The target is a DNA-packaging protein from Bacillales.

Target sequence: MIKSQLDKLKIALGIKDDLQDDLLQLFLDDARNDILTWTNRVELSPSLESVQRQMATICYNMQGVEGQSSHSEGGISRSFDDLPQSIQNTINQSRLLKAVRYAT

Starting nanobody, numbered sequentially along the chain: EVQLVESGGGLVQPGRSLTLSCAASGFTFSTSIMGWYRQAPGKQRELVAAIGNKSTYYADSVKGRFTISRDNAKNSIYLQMNSLRPEDTALYYCARLLVRRGRSPAVYWGQGTQVTVSS

Structure prediction before any mutation:
Amino acid sequence: MIKSQLDKLKIALGIKDDLQDDLLQLFLDDARNDILTWTNRVELSPSLESVQRQMATICYNMQGVEGQSSHSEGGISRSFDDLPQSIQNTINQSRLLKAVRYAT
Amino acid sequence: EVQLVESGGGLVQPGRSLTLSCAASGFTFSTSIMGWYRQAPGKQRELVAAIGNKSTYYADSVKGRFTISRDNAKNSIYLQMNSLRPEDTALYYCARLLVRRGRSPAVYWGQGTQVTVSS
């Protein structure tokens, strides 16, 4: 059975209810948009889908810590340079030199 | 301290439009999920729209009629409300949302701005 990215994210976060699914999806959607932009892709590979969930997890965890680092507006943009090095490496290794589009 | 100041409410006829604005301060705005809630008389407060960095969510009752947007340079969010109906009558609240495990999101509220749709 193929689980959705939301289902996988909820498993990773230990969330068993559906109370916040629409808000959790915002984290996933923002991560997808960033990855596609940074890699010049139109869809995610399986390795990039894992990166999507990792980025969503980071955003989820940072929102709860935000008040403890209130002066760090630069880090709030979720810029590429703020990501863990392993995530940066995966994105860089997946980057296409041009946007790939298929007329199908 | 978190401050959320709504404006733009009023009395309008059905079918007309309004734009609500919310100015935010006292927290890291650009990485916060922001949203609009509304509470009609005798009903519970409900989430109408939410926005992350660029991604948006809309309640089914307002899809296609309402548009949420944000301007991080002005620490502001907006709600464009088109094709207003009497059932949209409510007190509208700007909100900062924190998604949490095992419970509803934590929500920080503004004072609200009244929207009344009546002929």

All structures and binding outcomes described here are predicted by computation, and none has been measured.

The first candidate carries p.Thr28Arg and p.Ser55Val. Binder Thr28 in CDR1 contacts target Glu66, while Ser55 in CDR2 rests on target Leu26 and hydrogen-bonds to Asp30. The candidate ranks far lower than the starting design, which remains the current lead. No reliable binding pose emerges, so contacts cannot show which substitution is responsible.

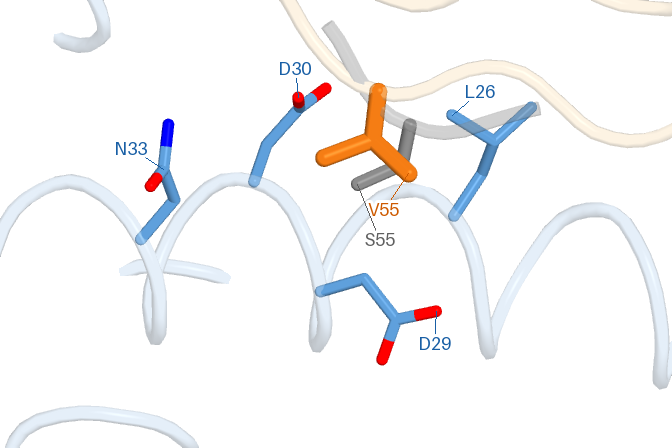
The p.Ser55Val site, with the old side chain in gray, the new one in orange, and target Leu26, Asp29, Asp30 and Asn33 in blue. These views use one predicted model apiece and draw its polar contacts as dashes; the description keeps to bonds found in a majority of the models.

Candidate 2 combines p.Ser32Asn, p.Ser55Tyr and p.Val99Tyr. Binder Ser32 has no stable contact and Ser55 bonds to target Asp30, whereas Val99 in CDR3 nestles among target Gln20, Leu23, Leu24, Phe27 and Tyr60. The set is predicted to be strongly deleterious. The binder cannot be placed with confidence, possibly because the aromatic rings crowd sites that held small residues.

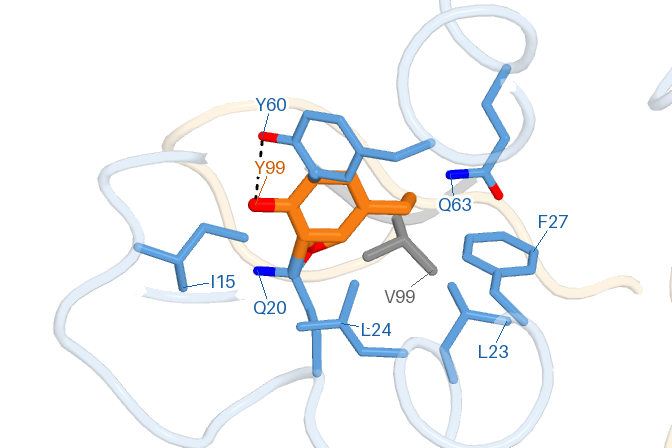
The p.Val99Tyr site with target Leu23, Leu24, Phe27 and Tyr60.

In candidate 3, p.Thr31Ile, p.Lys54Arg and p.Val99Pro alter residues that respectively graze target Ile76 and Ser77, bond through the backbone to Asp30, and occupy the patch around Phe27. It ranks lower than the current lead. The pose is uncertain, but proline lacks an amide hydrogen and might disrupt the backbone hydrogen bond from binder position 99 to target Gln63.

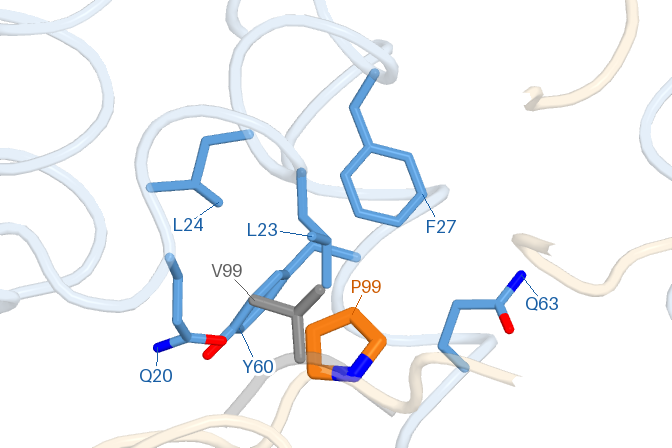
The p.Val99Pro site with target Leu23, Phe27, Tyr60 and Gln63.

Candidate 4 pairs p.Thr31Ile with p.Gly52Leu. Both original residues make only glancing contact, Thr31 with target Ile76 and Ser77, and Gly52 in CDR2 with target Leu26 and Asp30. The pair ranks higher and becomes the current lead. Binder Leu52 now lies against target Leu26, Phe27 and Asp30, while Ile31 only brushes target Met62. Covering the nonpolar helix surface with leucine is the likelier source of the gain, although neither substitution is tested alone.

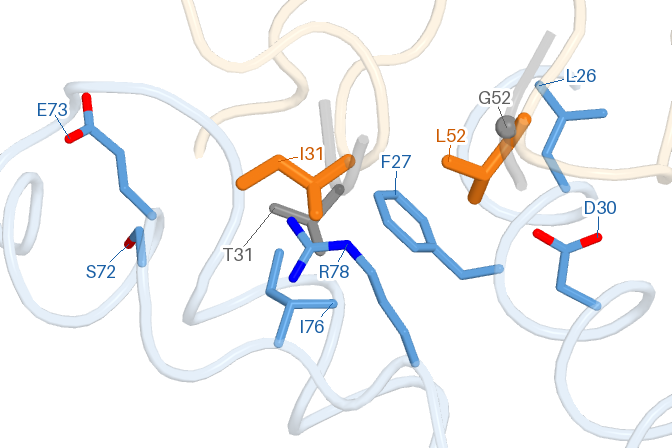
Substitutions p.Thr31Ile and p.Gly52Leu with target Leu26, Phe27, Asp30 and Ile76.

Candidate 5 introduces p.Ile31Asn, p.Val99Phe, p.Arg100Gly and p.Ser104Pro. In the binder, Ile31 and Ser104 are marginal contacts, Val99 fills the hydrophobic patch, and the Arg100 backbone bonds to target Gln20. The result ranks far lower. No dependable pose is found; an oversized ring at position 99 or altered CDR3 flexibility from glycine and proline could be the cause.

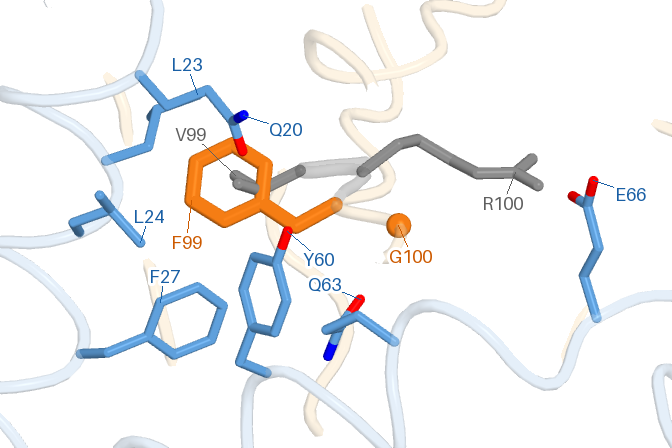
Substitutions p.Val99Phe and p.Arg100Gly with target Gln20, Leu23, Phe27 and Tyr60.

Candidate 6 carries p.Ala50Gly and p.Arg101Leu. In the current lead, Ala50 skims target Leu23 and Leu26, and Arg101 skims target Leu13, Ile15 and Tyr60. The pair is predicted to be deleterious. The nanobody adopts a different pose, with its Leu101 against target Asn40 and its Gly50 near target Leu96 and Val100, suggesting that the original arrangement has become less favorable.

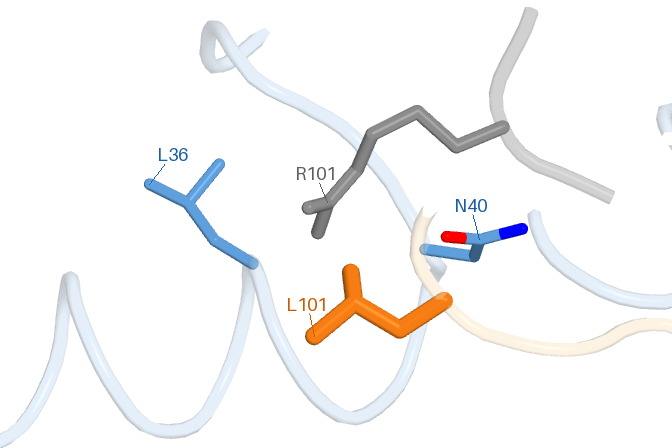
The p.Arg101Leu site with target Leu36 and Asn40, the old binder overlaid on the new pose.

Candidate 7 comprises p.Lys54Arg, p.Ser55Ala, p.Leu97Ile and p.Ala106Leu. Binder Lys54 scarcely reaches target Asp30, Ser55 hydrogen-bonds to target Leu26 and Asp30, Leu97 rests on target Leu23, and Ala106 has no persistent partner. Predicted to be beneficial, all four substitutions pass into the current lead. Binder Arg54 forms a salt bridge with target Asp34 and a backbone bond to Asp30. Ala55 gives up the hydroxyl but fits against target Leu26, Asp29 and Asp30, keeping its backbone bond. Contacts at binder positions 97 and 106 are unchanged, so a better match between CDR2 and this acidic helix is a plausible explanation.

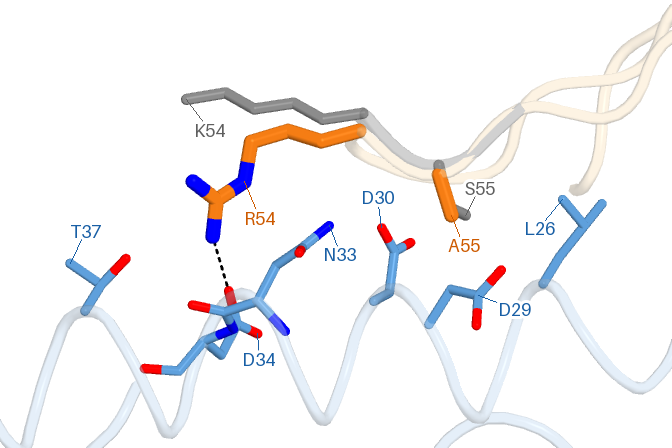
Substitutions p.Ser55Ala and p.Lys54Arg with target Leu26, Asp29, Asp30 and Asp34.

Candidate 8 brings together p.Ile31Tyr, p.Leu52Asn, p.Thr56Met and p.Leu98Gln. Binder Ile31 now contacts target Met62, Gln63 and Ile76, Leu52 covers target Leu26, Phe27 and Asp30, Thr56 grazes target Leu26, and Leu98 meets target Gln63. The combination is predicted to be neutral and is not retained. Binder Asn52 still reaches target Leu26 and Phe27 and adds a hydrogen bond to Asp30, which may offset reduced packing at binder positions 31 and 98.

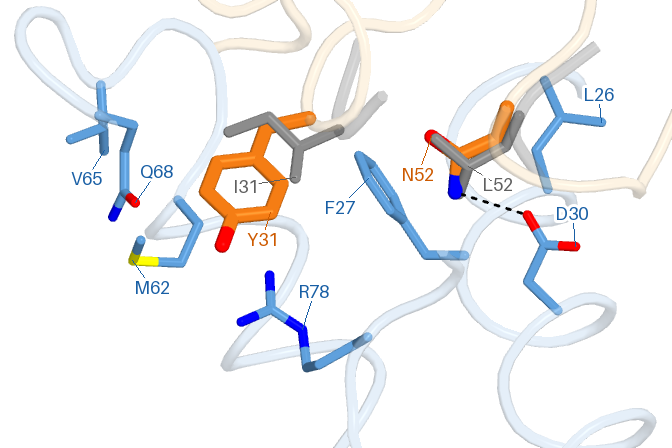
Substitutions p.Ile31Tyr and p.Leu52Asn with target Leu26, Phe27, Asp30 and Met62.

Candidate 9 changes CDR1 through p.Gly26Met and p.Ile33Met. Binder Gly26 lightly touches target Glu66, and Ile33 sits on target Leu23, Leu26 and Phe27. It ranks about level with the current lead, which stays in place. Binder Met26 finds no stable partner, while Met33 preserves the isoleucine's contacts, suggesting that this site accepts another hydrophobic chain of similar size.

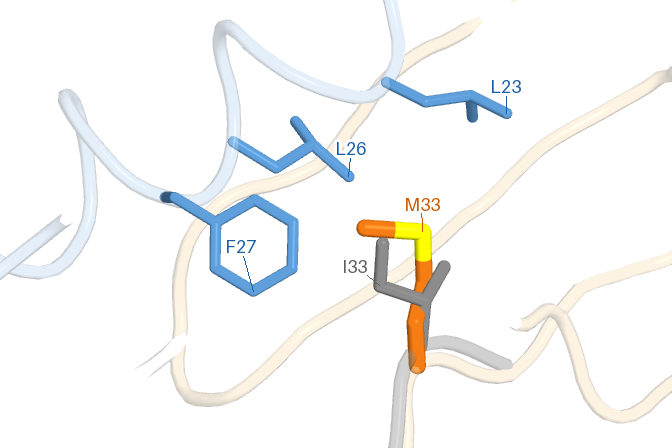
The p.Ile33Met site with target Leu23, Leu26 and Phe27.

Candidate 10 changes CDR3 through p.Arg96His and p.Arg101Pro. Binder Arg96 forms a salt bridge with target Glu66, and Arg101 contacts target Ile15 and hydrogen-bonds to Leu13 and Tyr60. The predicted effect is neutral, and the current lead is kept. Binder His96 has no steady contact, and Pro101 only skirts its site. The contacts do not explain this tolerance, but neither arginine appears indispensable.

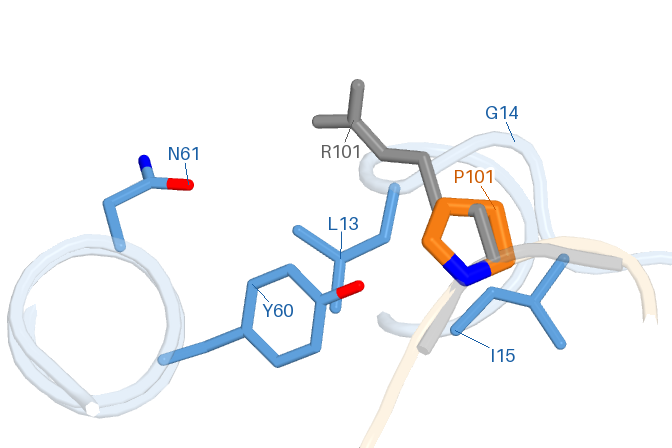
The p.Arg101Pro site with target Leu13, Gly14, Ile15 and Tyr60.

Candidate 11 contains p.Thr28Asn, p.Arg54Gly, p.Ala55Gly and p.Pro105Glu. The replaced residues respectively engage target Glu66, Asp30 and Asp34, the surface around Leu26 and Asp29, and Gln20 and Leu23. This candidate ranks lower. Both glycines keep backbone bonds to target Asp30, but the Asp34 salt bridge and the alanine's packing disappear, as do the backbone bonds from binder positions 28 and 103. A new bond from binder Glu105 to target Gln20 apparently does not compensate.

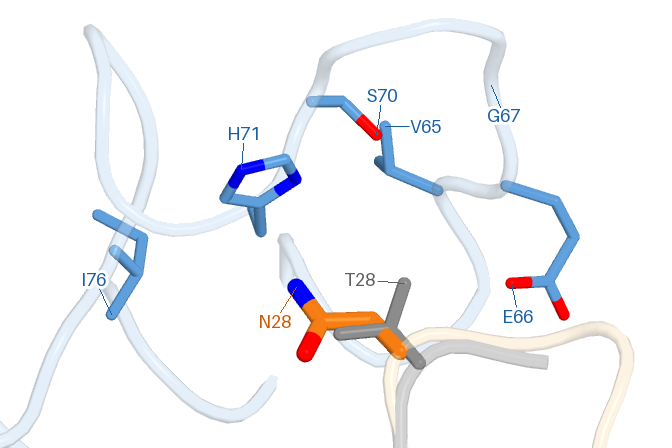
The p.Thr28Asn site with target Glu66, His71 and Ile76.

Candidate 12 alters CDR2 with p.Leu52Arg, p.Arg54Lys and p.Tyr57Arg. Binder Leu52 covers target Leu26 and Phe27, Arg54 pairs with target Asp34, and Tyr57 leans on target Asp22. The set is predicted to be strongly deleterious. Binder Arg52 and Arg57 form salt bridges with target Asp30 and Asp29, but the Asp34 bridge is lost, along with the backbone bonds from binder positions 53 and 54 to target Asp30. Loop placement seems to matter more than added positive charge, and a charge beside nonpolar residues may carry its own cost.

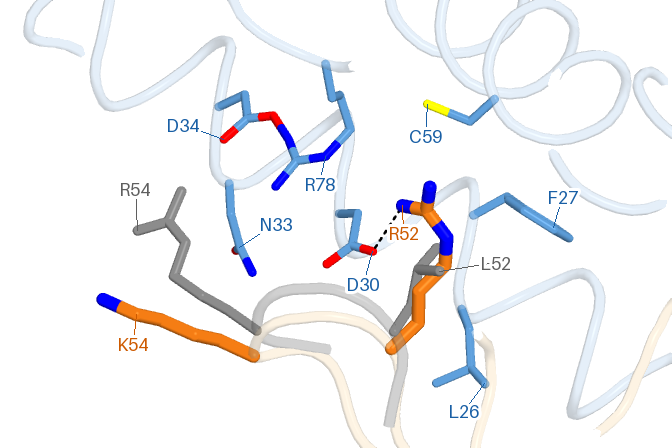
Substitutions p.Leu52Arg and p.Arg54Lys with target Leu26, Phe27, Asp30 and Asp34.

Candidate 13 couples p.Arg101Met with p.Pro105Asn. Binder Arg101 engages target Leu13, Ile15 and Tyr60, and Pro105 lies against target Gln20 and Leu23. It ranks far below the current lead, and its pose is unresolved. Since an earlier candidate tolerates losing Arg101, removal of the proline's rigidity and packing is a reasonable suspect, although methionine may also suit position 101 poorly.

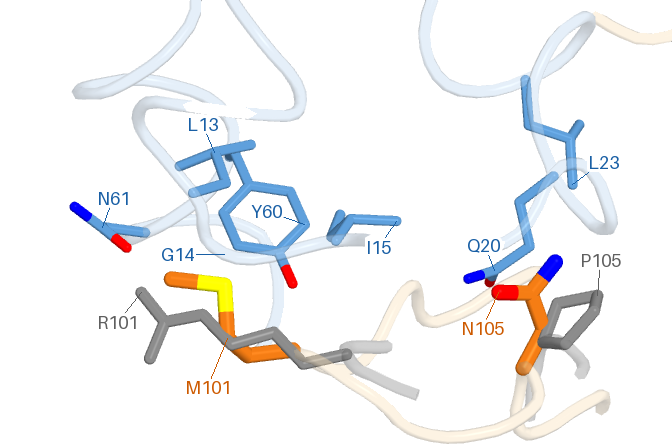
Substitutions p.Arg101Met and p.Pro105Asn, overlaid on the earlier pose, with target Leu13, Gln20, Leu23 and Tyr60.

Candidate 14 introduces p.Phe27Asn, p.Ile51Phe, p.Arg54His and p.Ala55His. Binder Phe27 and Ile51 only brush target Glu66 and Leu26, respectively, whereas binder Arg54 and Ala55 hold the helix around target Asp30. The prediction is strongly deleterious, with no trustworthy pose. Histidine may be too bulky at position 55, and the substitutions at binder positions 27 and 51 could disturb the nanobody's own packing.

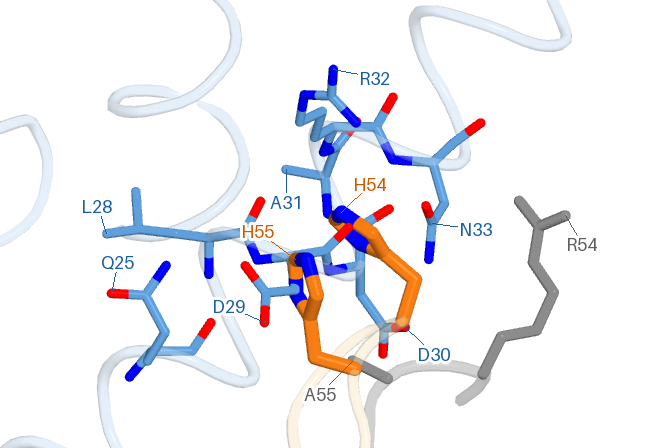
Substitutions p.Ala55His and p.Arg54His, overlaid on the earlier pose, with target Asp29, Asp30 and Asn33.

Candidate 15 carries p.Asn53Arg, p.Leu98Ser, p.Val99Tyr and p.Gly102His. Binder Asn53 contacts target Asp30 and Arg78, Leu98 meets target Gln63, Val99 occupies the hydrophobic patch, and Gly102 grazes target Asp17. The candidate ranks lower. Binder Tyr99 reaches target Ile15 but loses Leu23, Phe27 and the backbone bond to Gln63, consistent with a poor fit for the ring. Binder Arg53 gains a salt bridge to target Asp34, yet lies close to the positive target Arg78, which probably repels it.

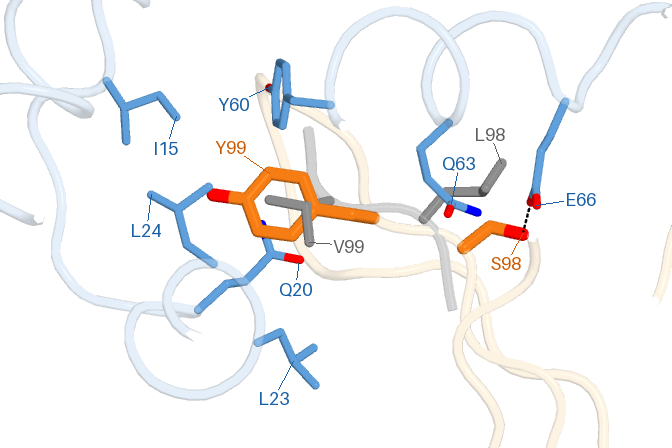
Substitutions p.Val99Tyr and p.Leu98Ser with target Ile15, Leu23, Tyr60 and Gln63.

Candidate 16 combines p.Thr28Ile, p.Leu98Val and p.Arg103Gly. The backbones of binder Thr28 and Arg103 bond to target Glu66 and Gln20, respectively, and Leu98 rests on target Gln63. It ranks higher and becomes the current lead. Binder Ile28 keeps its bond and adds packing against target Glu66 and Ile76, while Gly103 bonds to target Asp17 as well as Gln20, perhaps because glycine lets the loop turn more freely. These gains may outweigh the lighter contact made by binder Val98.

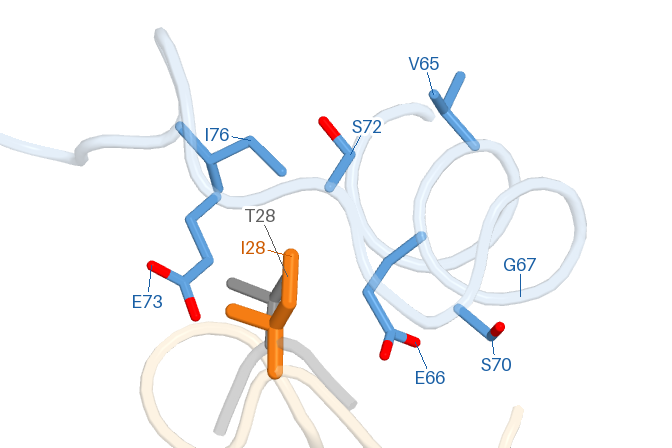
The p.Thr28Ile site with target Val65, Glu66 and Ile76.

Candidate 17 comprises p.Ile33Val, p.Ala50Ser, p.Tyr57Asn and p.Arg101Glu. Binder Ile33 covers target Leu23, Leu26 and Phe27, Ala50 borders that patch, Tyr57 meets target Asp22, and Arg101 now bonds to target Leu13, Tyr60 and Asn61. This set ranks far lower and is discarded. No convincing pose is obtained; reduced nonpolar surface and a negative charge near target backbone carbonyls are possible causes.

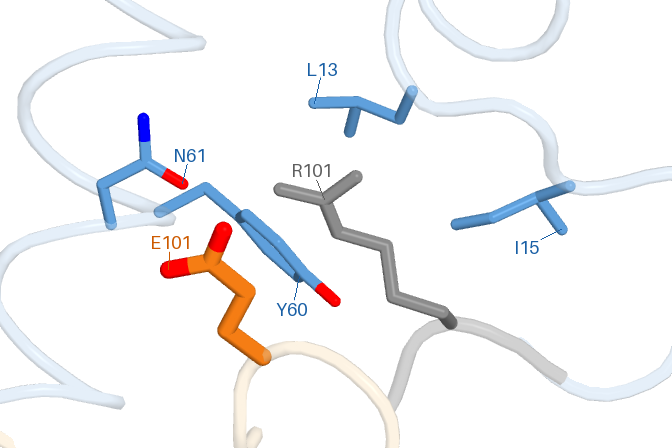
The p.Arg101Glu site, overlaid on the earlier pose, with target Leu13, Ile15, Tyr60 and Asn61.

The best design overall is candidate 16, which ranks far higher than the starting nanobody and has a confidently predicted interface. It carries p.Thr28Ile, p.Thr31Ile, p.Gly52Leu, p.Lys54Arg, p.Ser55Ala, p.Leu97Ile, p.Leu98Val, p.Arg103Gly and p.Ala106Leu.

Final sequence: EVQLVESGGGLVQPGRSLTLSCAASGFIFSISIMGWYRQAPGKQRELVAAILNRATYYADSVKGRFTISRDNAKNSIYLQMNSLRPEDTALYYCARIVVRRGGSPLVYWGQGTQVTVSS

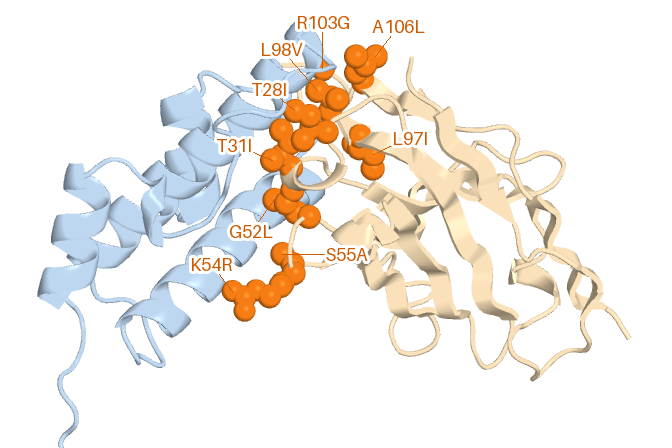
The final complex, with the target in pale blue, the binder in pale orange, and side chains that differ from the start as orange spheres.

The predictions favor a binder that covers the helical surface of target Leu23, Leu24, Leu26, Phe27 and Tyr60 with moderately sized nonpolar side chains. Binder Ile33, Leu52, Ile97, Val99 and Pro105 supply this core, with methionine at 33 and asparagine at 52 apparently tolerated. Along the acidic part of the helix, the favored arrangement has the backbone of binder residues 53 to 55 bonded to target Asp30, an arginine at 54 reaching target Asp34, and a small residue such as alanine at 55. At the edges, the predictions favor isoleucines at binder positions 28 and 31, near target Ile76, and a CDR3 backbone that bonds to target Asp17, Gln20, Tyr60 and Gln63, with glycine at 103.

Because every candidate carries several substitutions, preferences at single positions remain inferences. With that limit, the predictions argue against aromatics or proline at binder position 99, residues larger than serine at 55, replacement of Pro105, and added arginines that displace CDR2 backbone bonds or approach target Arg78. Binder position 101 is best left as arginine, although proline appears tolerated. Overall, they favor added packing that preserves the backbone hydrogen bonds over new salt bridges gained at their expense.